The target is a bacterial plasmid maintenance system killer protein: MRKMKFELLFTDHAKEQMRELMHQKAKKSVFKAVAKVLGLMETDLRHPSLNTHKYSEIEGPNGEDVFESYAQNRTPGAYRIFWHYGPDKGKITIIEICHHP

The starting design is a helical minibinder of 92 residues: QEIEEWFFDLKNEKMFQELISVRNEFDRAEEEDPKKRSKALEKLNKVQQKFIKEFFKKKAKERGISDEDFEDFFSENQDEIYDIFSEYYDEQ

A model of the two together, with the target as the first chain:
């Protein structure tokens, strides 16, 4: 049985957030957790650790529903990954990777 | 190790068969219907989280772990529980 695969696209904002995590020694474990979750999004969007929820406060540029997935399971101030499907079939666009109180 | 043994019966659970059905609905929506996939993803995550917690709570209770102790135990082991669940889930 094959799992669905996605190609990840990143907004310029998300790319910069990723670079910031890569360059901060104090954020090494956060970077590792984010990288793991991005890998799960590519290969196993159904994985329960993603704990994905619809985030109704924003939309994607073409009115797409936006979701948030957790990079760290339910810790205070856990990093979250905001994304939408598309723009093309088989793709997910990462909008933002940020710490959230 | 011990947590892995708790999952040996997973495929025999009636609620697991219902979860597989919800997963299959999500997979179809992903393939066929972009308008439905957002709602199907929300449903899958809700049903999946509920099932995992309820199943694991049942197994903990069978082993004498109180409901009060269960919440801390589940939280402390959540990553391991989810990874093991995912392995069994993918085998179906």
């Amino acid at each position: 049985m094959r799992k669905m695969k996605f190609e990840l696209l990143f907004t310029d904002h998300a790319k910069e957030q990723m670079r910031e995590l890569m360059h901060q020694k104090a954020k090494k474990s956060v970077f590792k957790a984010v990288a793991k979750v991005l890998g799960l999004m590519e290969t196993d969007l159904r994985h329960p650790s993603l704990n994905t929820h619809k985030y109704s406060e924003i939309e994607g540029p073409n009115g797409e529903d936006v979701f948030e997935s957790y990079a760290q399971n339910r810790t205070p101030g856990a990093y979250r990954i905001f994304w939408h499907y598309g723009p093309d079939k088989g793709k997910i666009t990462i909008i933002e990777i940020c710490h959230h109180p | 190790q011990e947590i892995e043994e708790w999952f040996f019966d997973l495929k025999n659970e009636k609620m697991f068969q219902e979860l597989i059905s919800v997963r299959n609905e999500f997979d179809r929506a992903e393939e066929e219907d972009p308008k439905k996939r957002s709602k199907a993803l929300e449903k899958l995550n809700k049903v999946q989280q509920k099932f995992i917690k309820e199943f694991f709570k049942k197994k903990a209770k069978e082993r004498g772990i109180s409901d009060e102790d269960f919440e801390d135990f589940f939280s402390e082991n959540q990553d391991e529980i989810y990874d093991i669940f995912s392995e069994y889930y993918d085998e179906q």

The site on the target spans its first few residues, the stretch from Asp44 to Lys54, the strand residues Phe67, Trp83 and Tyr85, and neighbouring loops. Binder helices 2, 3 and 4 face it. All structures and effects on binding here are computed estimates, not measurements. Each step mutates the binder and is compared with the working design, the best one so far.

Should we expect Gln48→Trp to help or harm binding? This helix 3 glutamine hydrogen-bonds to the backbone of target Arg46 and rests on target Pro48. Binding is predicted to worsen greatly, and the mutation is dropped. The variant has no reliable placement on the target, perhaps because the bulky indole cannot fit against this part of the surface.

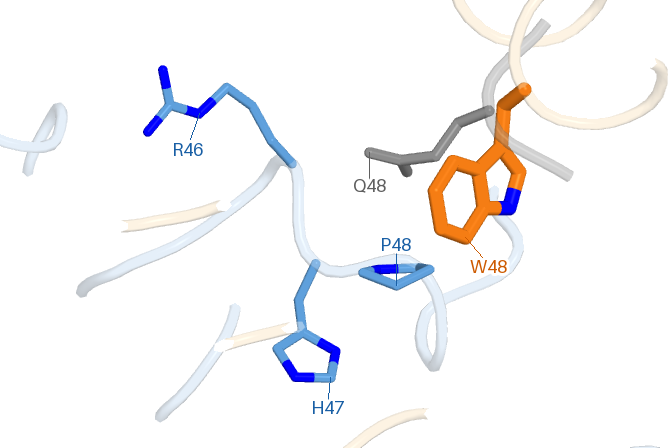
Gln48→Trp laid onto the working design's pose near target Arg46, His47 and Pro48, with the old side chain gray, the new one orange and the target blue. These views use one predicted model apiece and draw its polar contacts as dashes; the text goes by what most predictions agree on, which may be fewer bonds.

How does Phe26→Tyr + Pro34→Gly + Glu42→Asp alter recognition of the target? Phe26 in helix 2 lies against target Met4 and Arg46, Pro34 sits in a loop without lasting contact, and Glu42 in helix 3 touches target Lys54. Predicted recognition improves, and this becomes the working design. Tyr26 leaves Met4, keeps Arg46 and hydrogen-bonds to target Tyr85, while Asp42 bonds to the Lys54 backbone. The new hydrogen bonds may explain the gain, but no single mutation can take the credit.

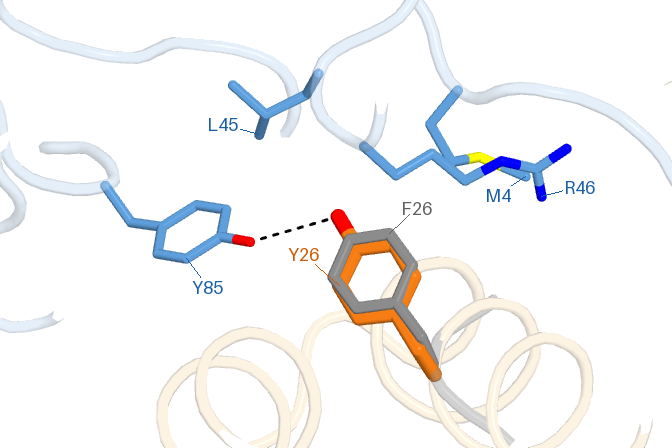
Phe26→Tyr with target Met4, Leu45, Arg46 and Tyr85.

Where does Arg37→Gln + Tyr89→Leu stand relative to the working design? Arg37 in helix 3 leans on target Tyr85, and Tyr89 in helix 4 has no regular partner. It is predicted to be about level, so neither mutation is kept. Gln37 still meets Tyr85 and Leu89 stays clear of the target, suggesting that the contact needs no positive charge.

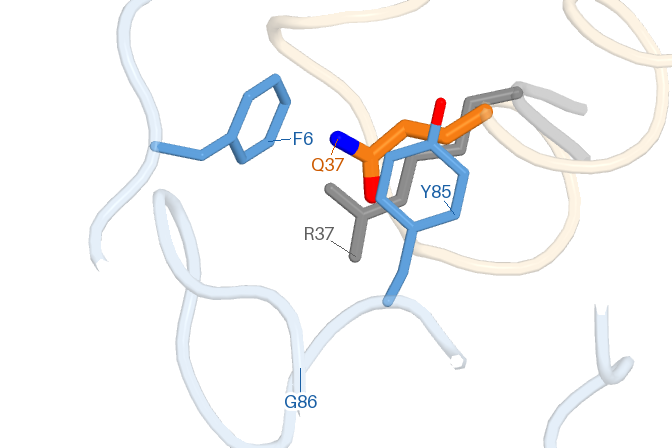
Arg37→Gln with target Phe6, Tyr85 and Gly86.

What does Arg23→Glu do to binding? Arg23 in helix 2 lies against target Arg46, although both are positive. It greatly impairs predicted binding and is discarded. Glu23 only grazes target Met1 and Arg46. Despite new polar contacts elsewhere, binder Glu30 loses target Tyr85 and binder Gln48 loses its backbone hydrogen bond. Arginines can stack through their flat ends, and such packing may matter more here than opposite charge.

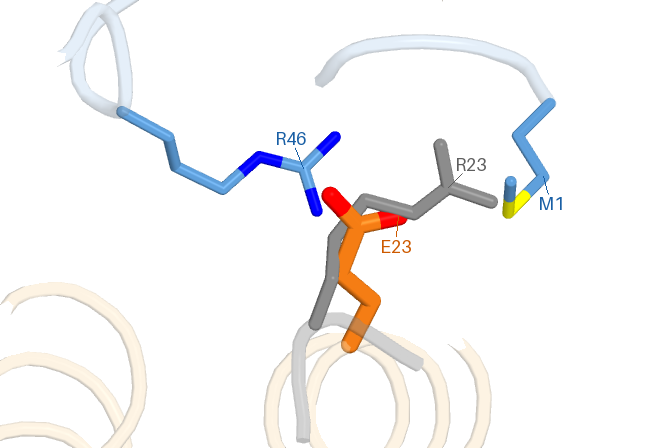
Arg23→Glu with target Met1 and Arg46.

Is Asp27→Gln + Glu30→Ala cause for hope or for worry? In helix 2, Asp27 forms a salt bridge with target Arg46, while Glu30 touches target Met4 and Phe6 and hydrogen-bonds to target Tyr85. Binding is predicted to weaken, so the working design stays. Both replacements merely brush the start of the target chain, and binder Arg23 leaves Arg46. Losing the charge, the reach or both could be responsible.

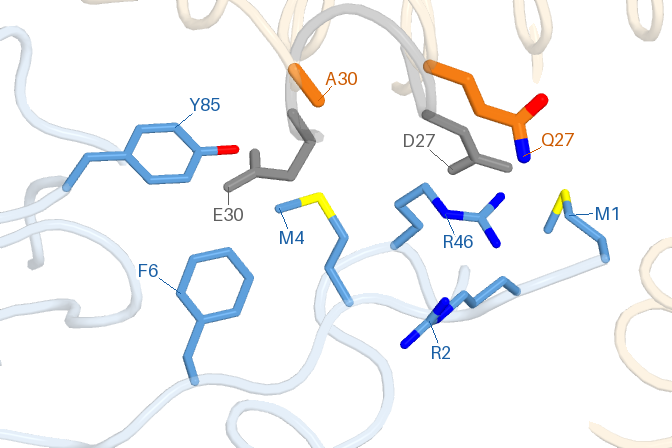
Asp27→Gln + Glu30→Ala with target Met1, Arg2, Met4, Phe6, Arg46 and Tyr85.

How does recognition respond to Arg37→Gln + Gln48→Met? Arg37 rests on target Tyr85, and Gln48 meets target Pro48 and the Arg46 backbone. Predicted recognition is essentially unchanged, and the pair is set aside. Gln37 keeps Tyr85, and Met48 keeps Pro48 without the hydrogen bond. Binder Glu30 trades Tyr85 and Met4 for a salt bridge with target Lys5, so gains and losses may cancel.

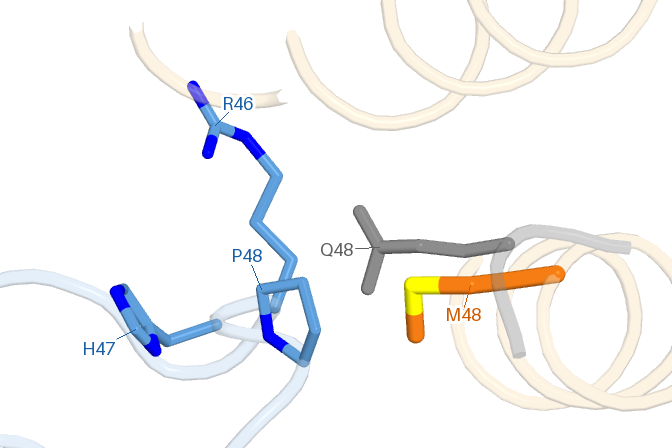
Gln48→Met with target Arg46, His47 and Pro48.

Does Leu44→Ala put the binder ahead of the working design or behind it? Leu44 in helix 3 presses against target Arg46. The prediction puts it far behind, and leucine stays. Ala44 makes no lasting contact, and binder Asp90 loses its salt bridge to Arg46. The leucine probably supports the long arginine side chain, holding it where other binder residues can reach it.

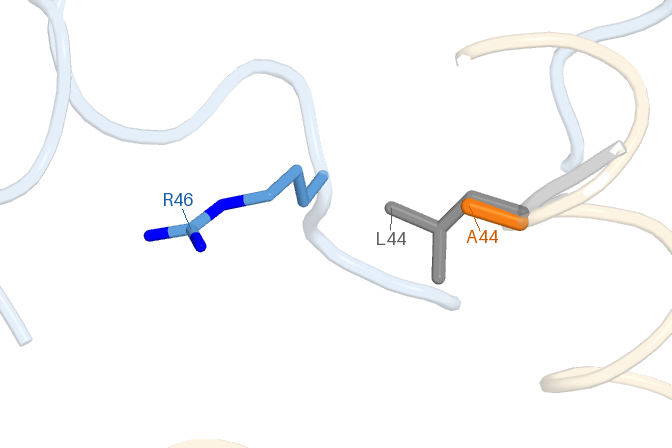
Leu44→Ala with target Arg46.

In brief, what does Asp42→Gln + Asp83→His mean for binding? Asp42 hydrogen-bonds to the backbone of target Lys54, and Asp83 in helix 4 just grazes target His47. It has little predicted effect and is not adopted. Gln42 lies against target Lys54 and Phe67, His83 has no regular partner, and binder Ser86 gains a hydrogen bond to His47. Neither aspartate appears indispensable.

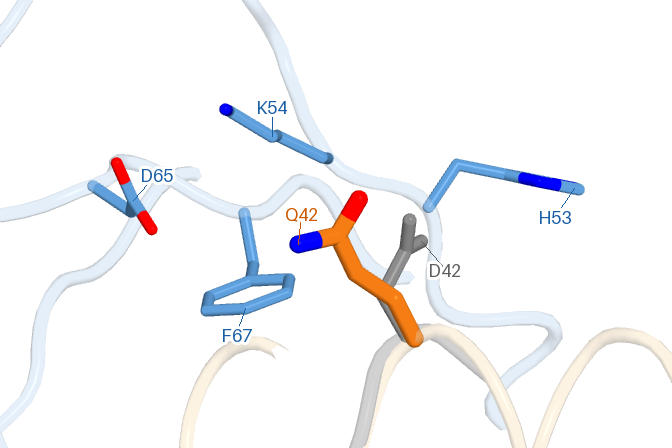
Asp42→Gln with target His53, Lys54, Asp65 and Phe67.

Should we expect Tyr82→Gln + Asp83→Val to strengthen or weaken binding? Tyr82 in helix 4 covers target Pro48 and Ser49, and Asp83 lightly touches target His47. Weaker binding is predicted, and both mutations are dropped. Gln82 retains the same partners and Val83 has none, while binder Asp90 loses its salt bridge to target Arg46. An aromatic ring may suit proline better than an amide does, though valine, a poor helix former, could also contribute.

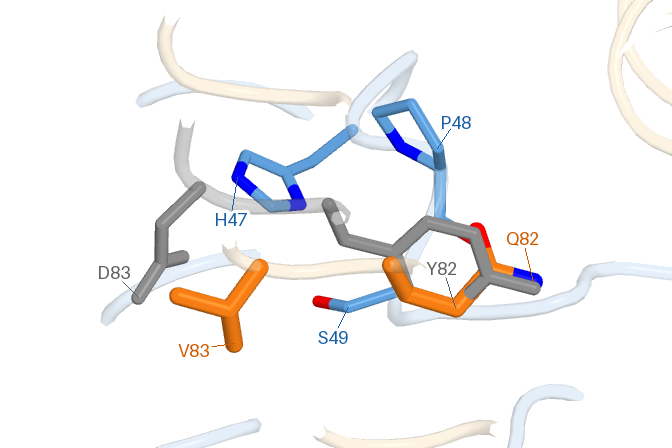
Tyr82→Gln + Asp83→Val with target His47, Pro48 and Ser49.

How does Glu30→Asp + Ser38→Pro change the way the binder recognises the target? Glu30 reaches target Met4, Phe6 and Tyr85, and Ser38 in helix 3 sits against target Asp65 and Phe67. Modelled recognition worsens, so the working design stands. Asp30 keeps Met4 and Phe6 but loses Tyr85, presumably being too short. Pro38 retains the serine's partners, although proline could strain the helix.

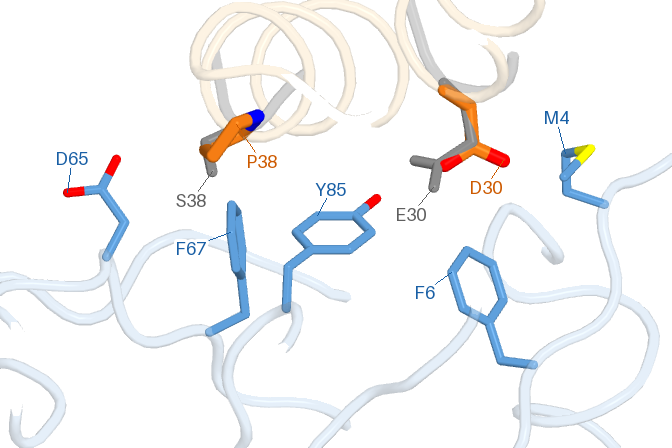
Glu30→Asp + Ser38→Pro with target Met4, Phe6, Asp65, Phe67 and Tyr85.

Where does Phe85→Tyr + Ser86→Asp rank against the working design? In helix 4, Phe85 skims target Pro48 and Ser86 touches target His47. It falls behind in predicted binding and is discarded. The new tyrosine packs against Pro48, and Asp86 forms a salt bridge with target Lys3 but also sits close to target Asp44. That repulsion, or binder Arg23 slipping off target Arg46, may outweigh the additions.

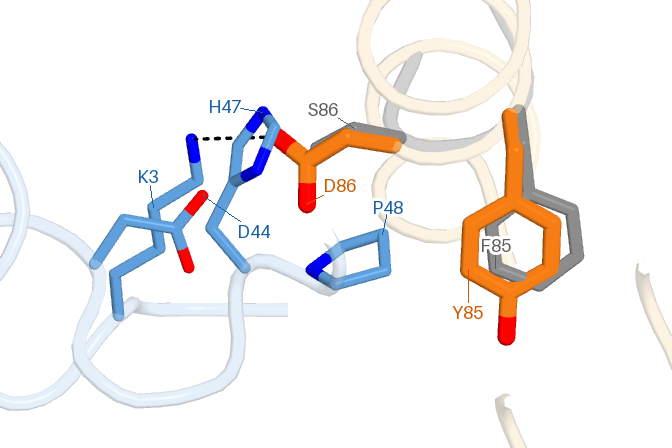
Phe85→Tyr + Ser86→Asp with target Lys3, Asp44, His47 and Pro48.

What is the effect of Arg37→Asn + Tyr89→Leu on binding? Arg37 lies on target Tyr85, and binder Tyr89 makes no lasting contact. It improves predicted binding, and both mutations enter the working design. Asn37 keeps Tyr85, binder Ser38 now joins it, and binder Glu32 gains a backbone hydrogen bond with target Lys89. Leu89 still has no partner. The earlier pairing of Leu89 with Gln37 was level, so asparagine makes the difference, perhaps because its shorter side chain lets the neighbours approach.

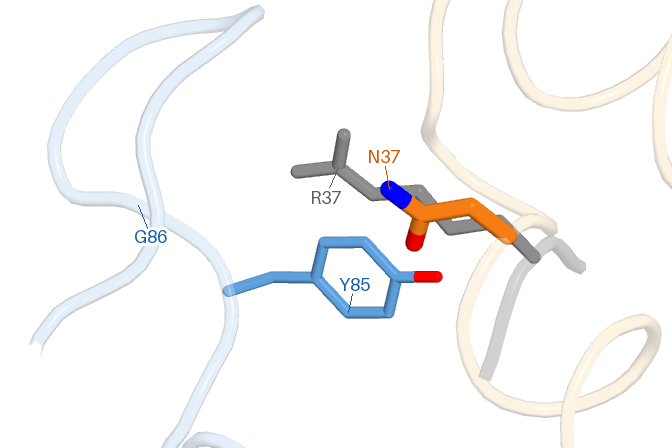
Arg37→Asn with target Tyr85 and Gly86.

Is Asn45→Ala likely to help or hurt? Asn45 in helix 3 rests against target Thr52. Binding is predicted to suffer, and asparagine stays. Ala45 hardly reaches Thr52, and the bond between binder Glu32 and target Lys89 disappears. A methyl group is probably too small to fill this space.

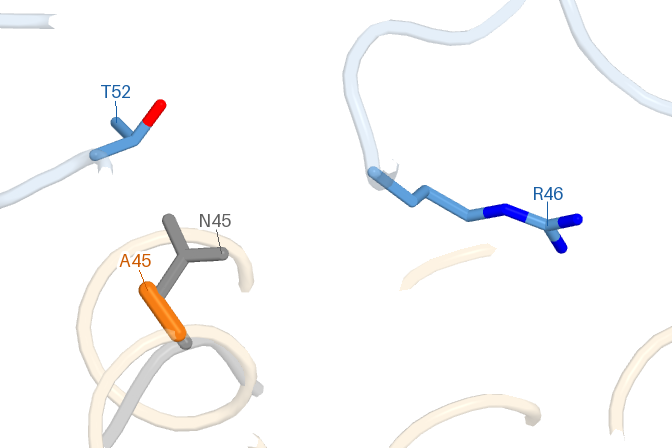
Asn45→Ala with target Arg46 and Thr52.

How does Leu41→Lys + Asp79→Ser affect recognition? Leu41 in helix 3 nestles against target Phe67, Trp83 and Tyr85, while Asp79 in helix 4 forms a salt bridge with target Arg74. Predicted recognition worsens sharply, and the pair is rejected. No dependable bound arrangement emerges. Burying a charge among aromatic rings is the likelier cause, but removing the salt bridge cannot be ruled out.

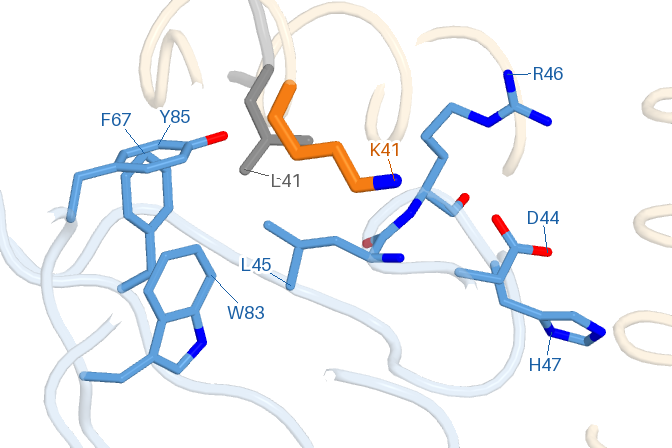
Leu41→Lys laid onto the working design's pose, with target Asp44, Leu45, Arg46, His47, Phe67, Trp83 and Tyr85.

How does Leu44→Lys compare with the working design? Leu44 lies alongside target Arg46. The variant is predicted to trail far behind and is dropped. Its position on the target is uncertain, so its contacts cannot be read. Together with the alanine result, this suggests that the position needs nonpolar bulk, and lysine may also repel the arginine.

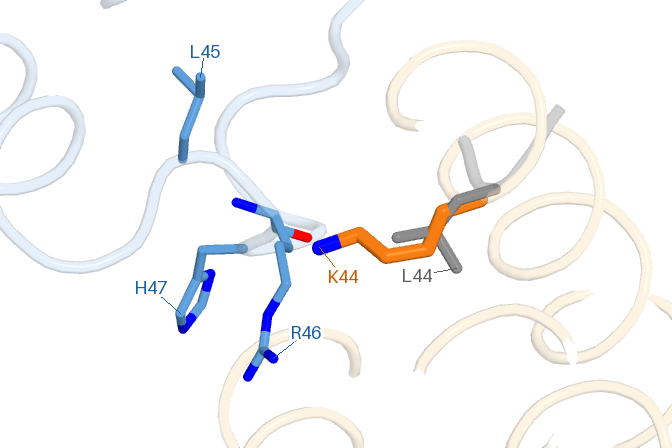
Leu44→Lys laid onto the working design's pose, with target Leu45, Arg46 and His47.

Briefly, what does Gln48→Met alone do to binding? Gln48 still touches target Pro48 and hydrogen-bonds to the backbone of target Arg46. It improves predicted binding and is carried forward. Met48 gives up the hydrogen bond but stays on Pro48, which binder Ser86 now also touches. A flexible nonpolar chain plausibly fits the proline where rigid tryptophan does not. The earlier level result with methionine included Gln37 and came from a different working design.

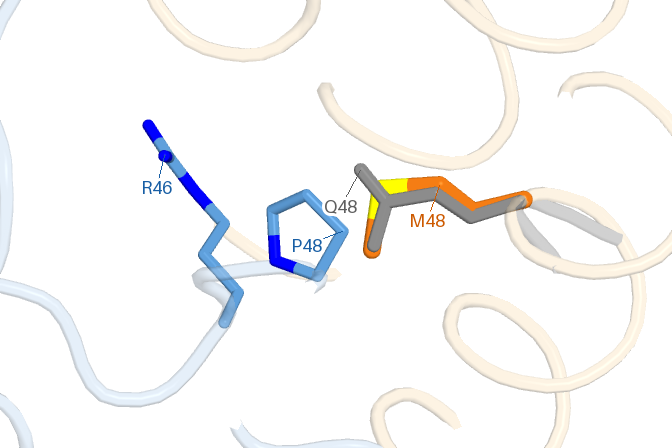
Gln48→Met with target Arg46 and Pro48.

Should we expect a gain or a loss from Phe8→Glu + Asn37→Gln? Phe8 in helix 1 has no regular target contact, and Asn37 sits on target Tyr85. A loss of binding is predicted, so the working design remains. Glu8 stays clear of the target and Gln37 keeps Tyr85, but binder Ser38 loses both Tyr85 and its hydrogen bond to target Asp65. This fits the earlier preference for asparagine, though Glu8 might also unsettle the binder's fold.

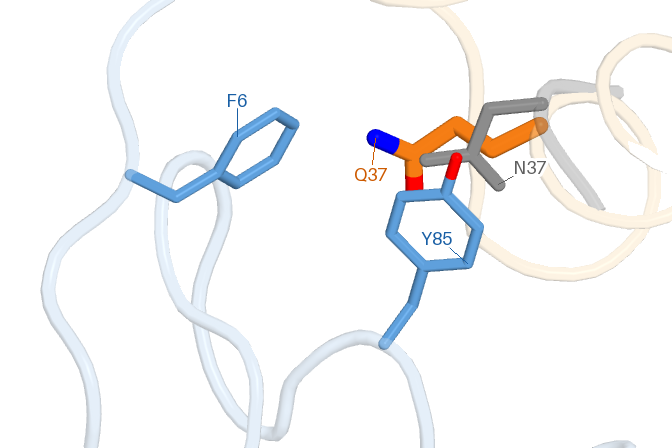
Asn37→Gln with target Phe6 and Tyr85.

The best design overall carries Phe26→Tyr + Pro34→Gly + Arg37→Asn + Glu42→Asp + Gln48→Met + Tyr89→Leu. It is predicted to bind far better than the starting design, with a confidently modelled interface, and its sequence is: QEIEEWFFDLKNEKMFQELISVRNEYDRAEEEDGKKNSKALDKLNKVMQKFIKEFFKKKAKERGISDEDFEDFFSENQDEIYDIFSEYLDEQ

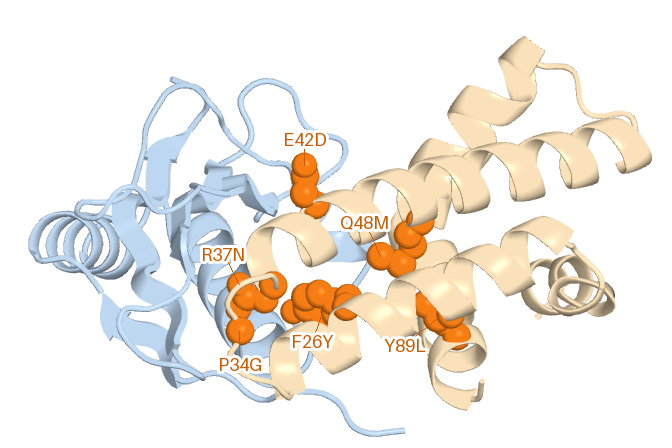
The whole final complex, with the target pale blue, the binder pale orange and the side chains that differ from the start as orange spheres.

The predictions favor a binder that surrounds target Arg46, with nonpolar Leu44 beside it, Arg23 and Tyr26 packed against it, and Asp27 and Asp90 supplying salt bridges. On the target's aromatic patch of Phe67, Trp83 and Tyr85, they favor hydrophobic Leu41, a short amide at binder position 37, and hydrogen bonds to Tyr85 from Tyr26 and the long Glu30. Target Pro48 appears best served by flexible Met48 and aromatic Tyr82, and target Thr52 by Asn45. The evidence is clearest for binder positions 23, 37, 44, 45 and 48, since the others change only in combination or not at all.

The predictions argue against tryptophan at binder position 48, alanine at 44 or 45, lysine at 44 and glutamate at 23, however attractive that charge looks. Less certainly, they discourage lysine at 41, shorter side chains at 30, and aspartate at 86 beside target Asp44.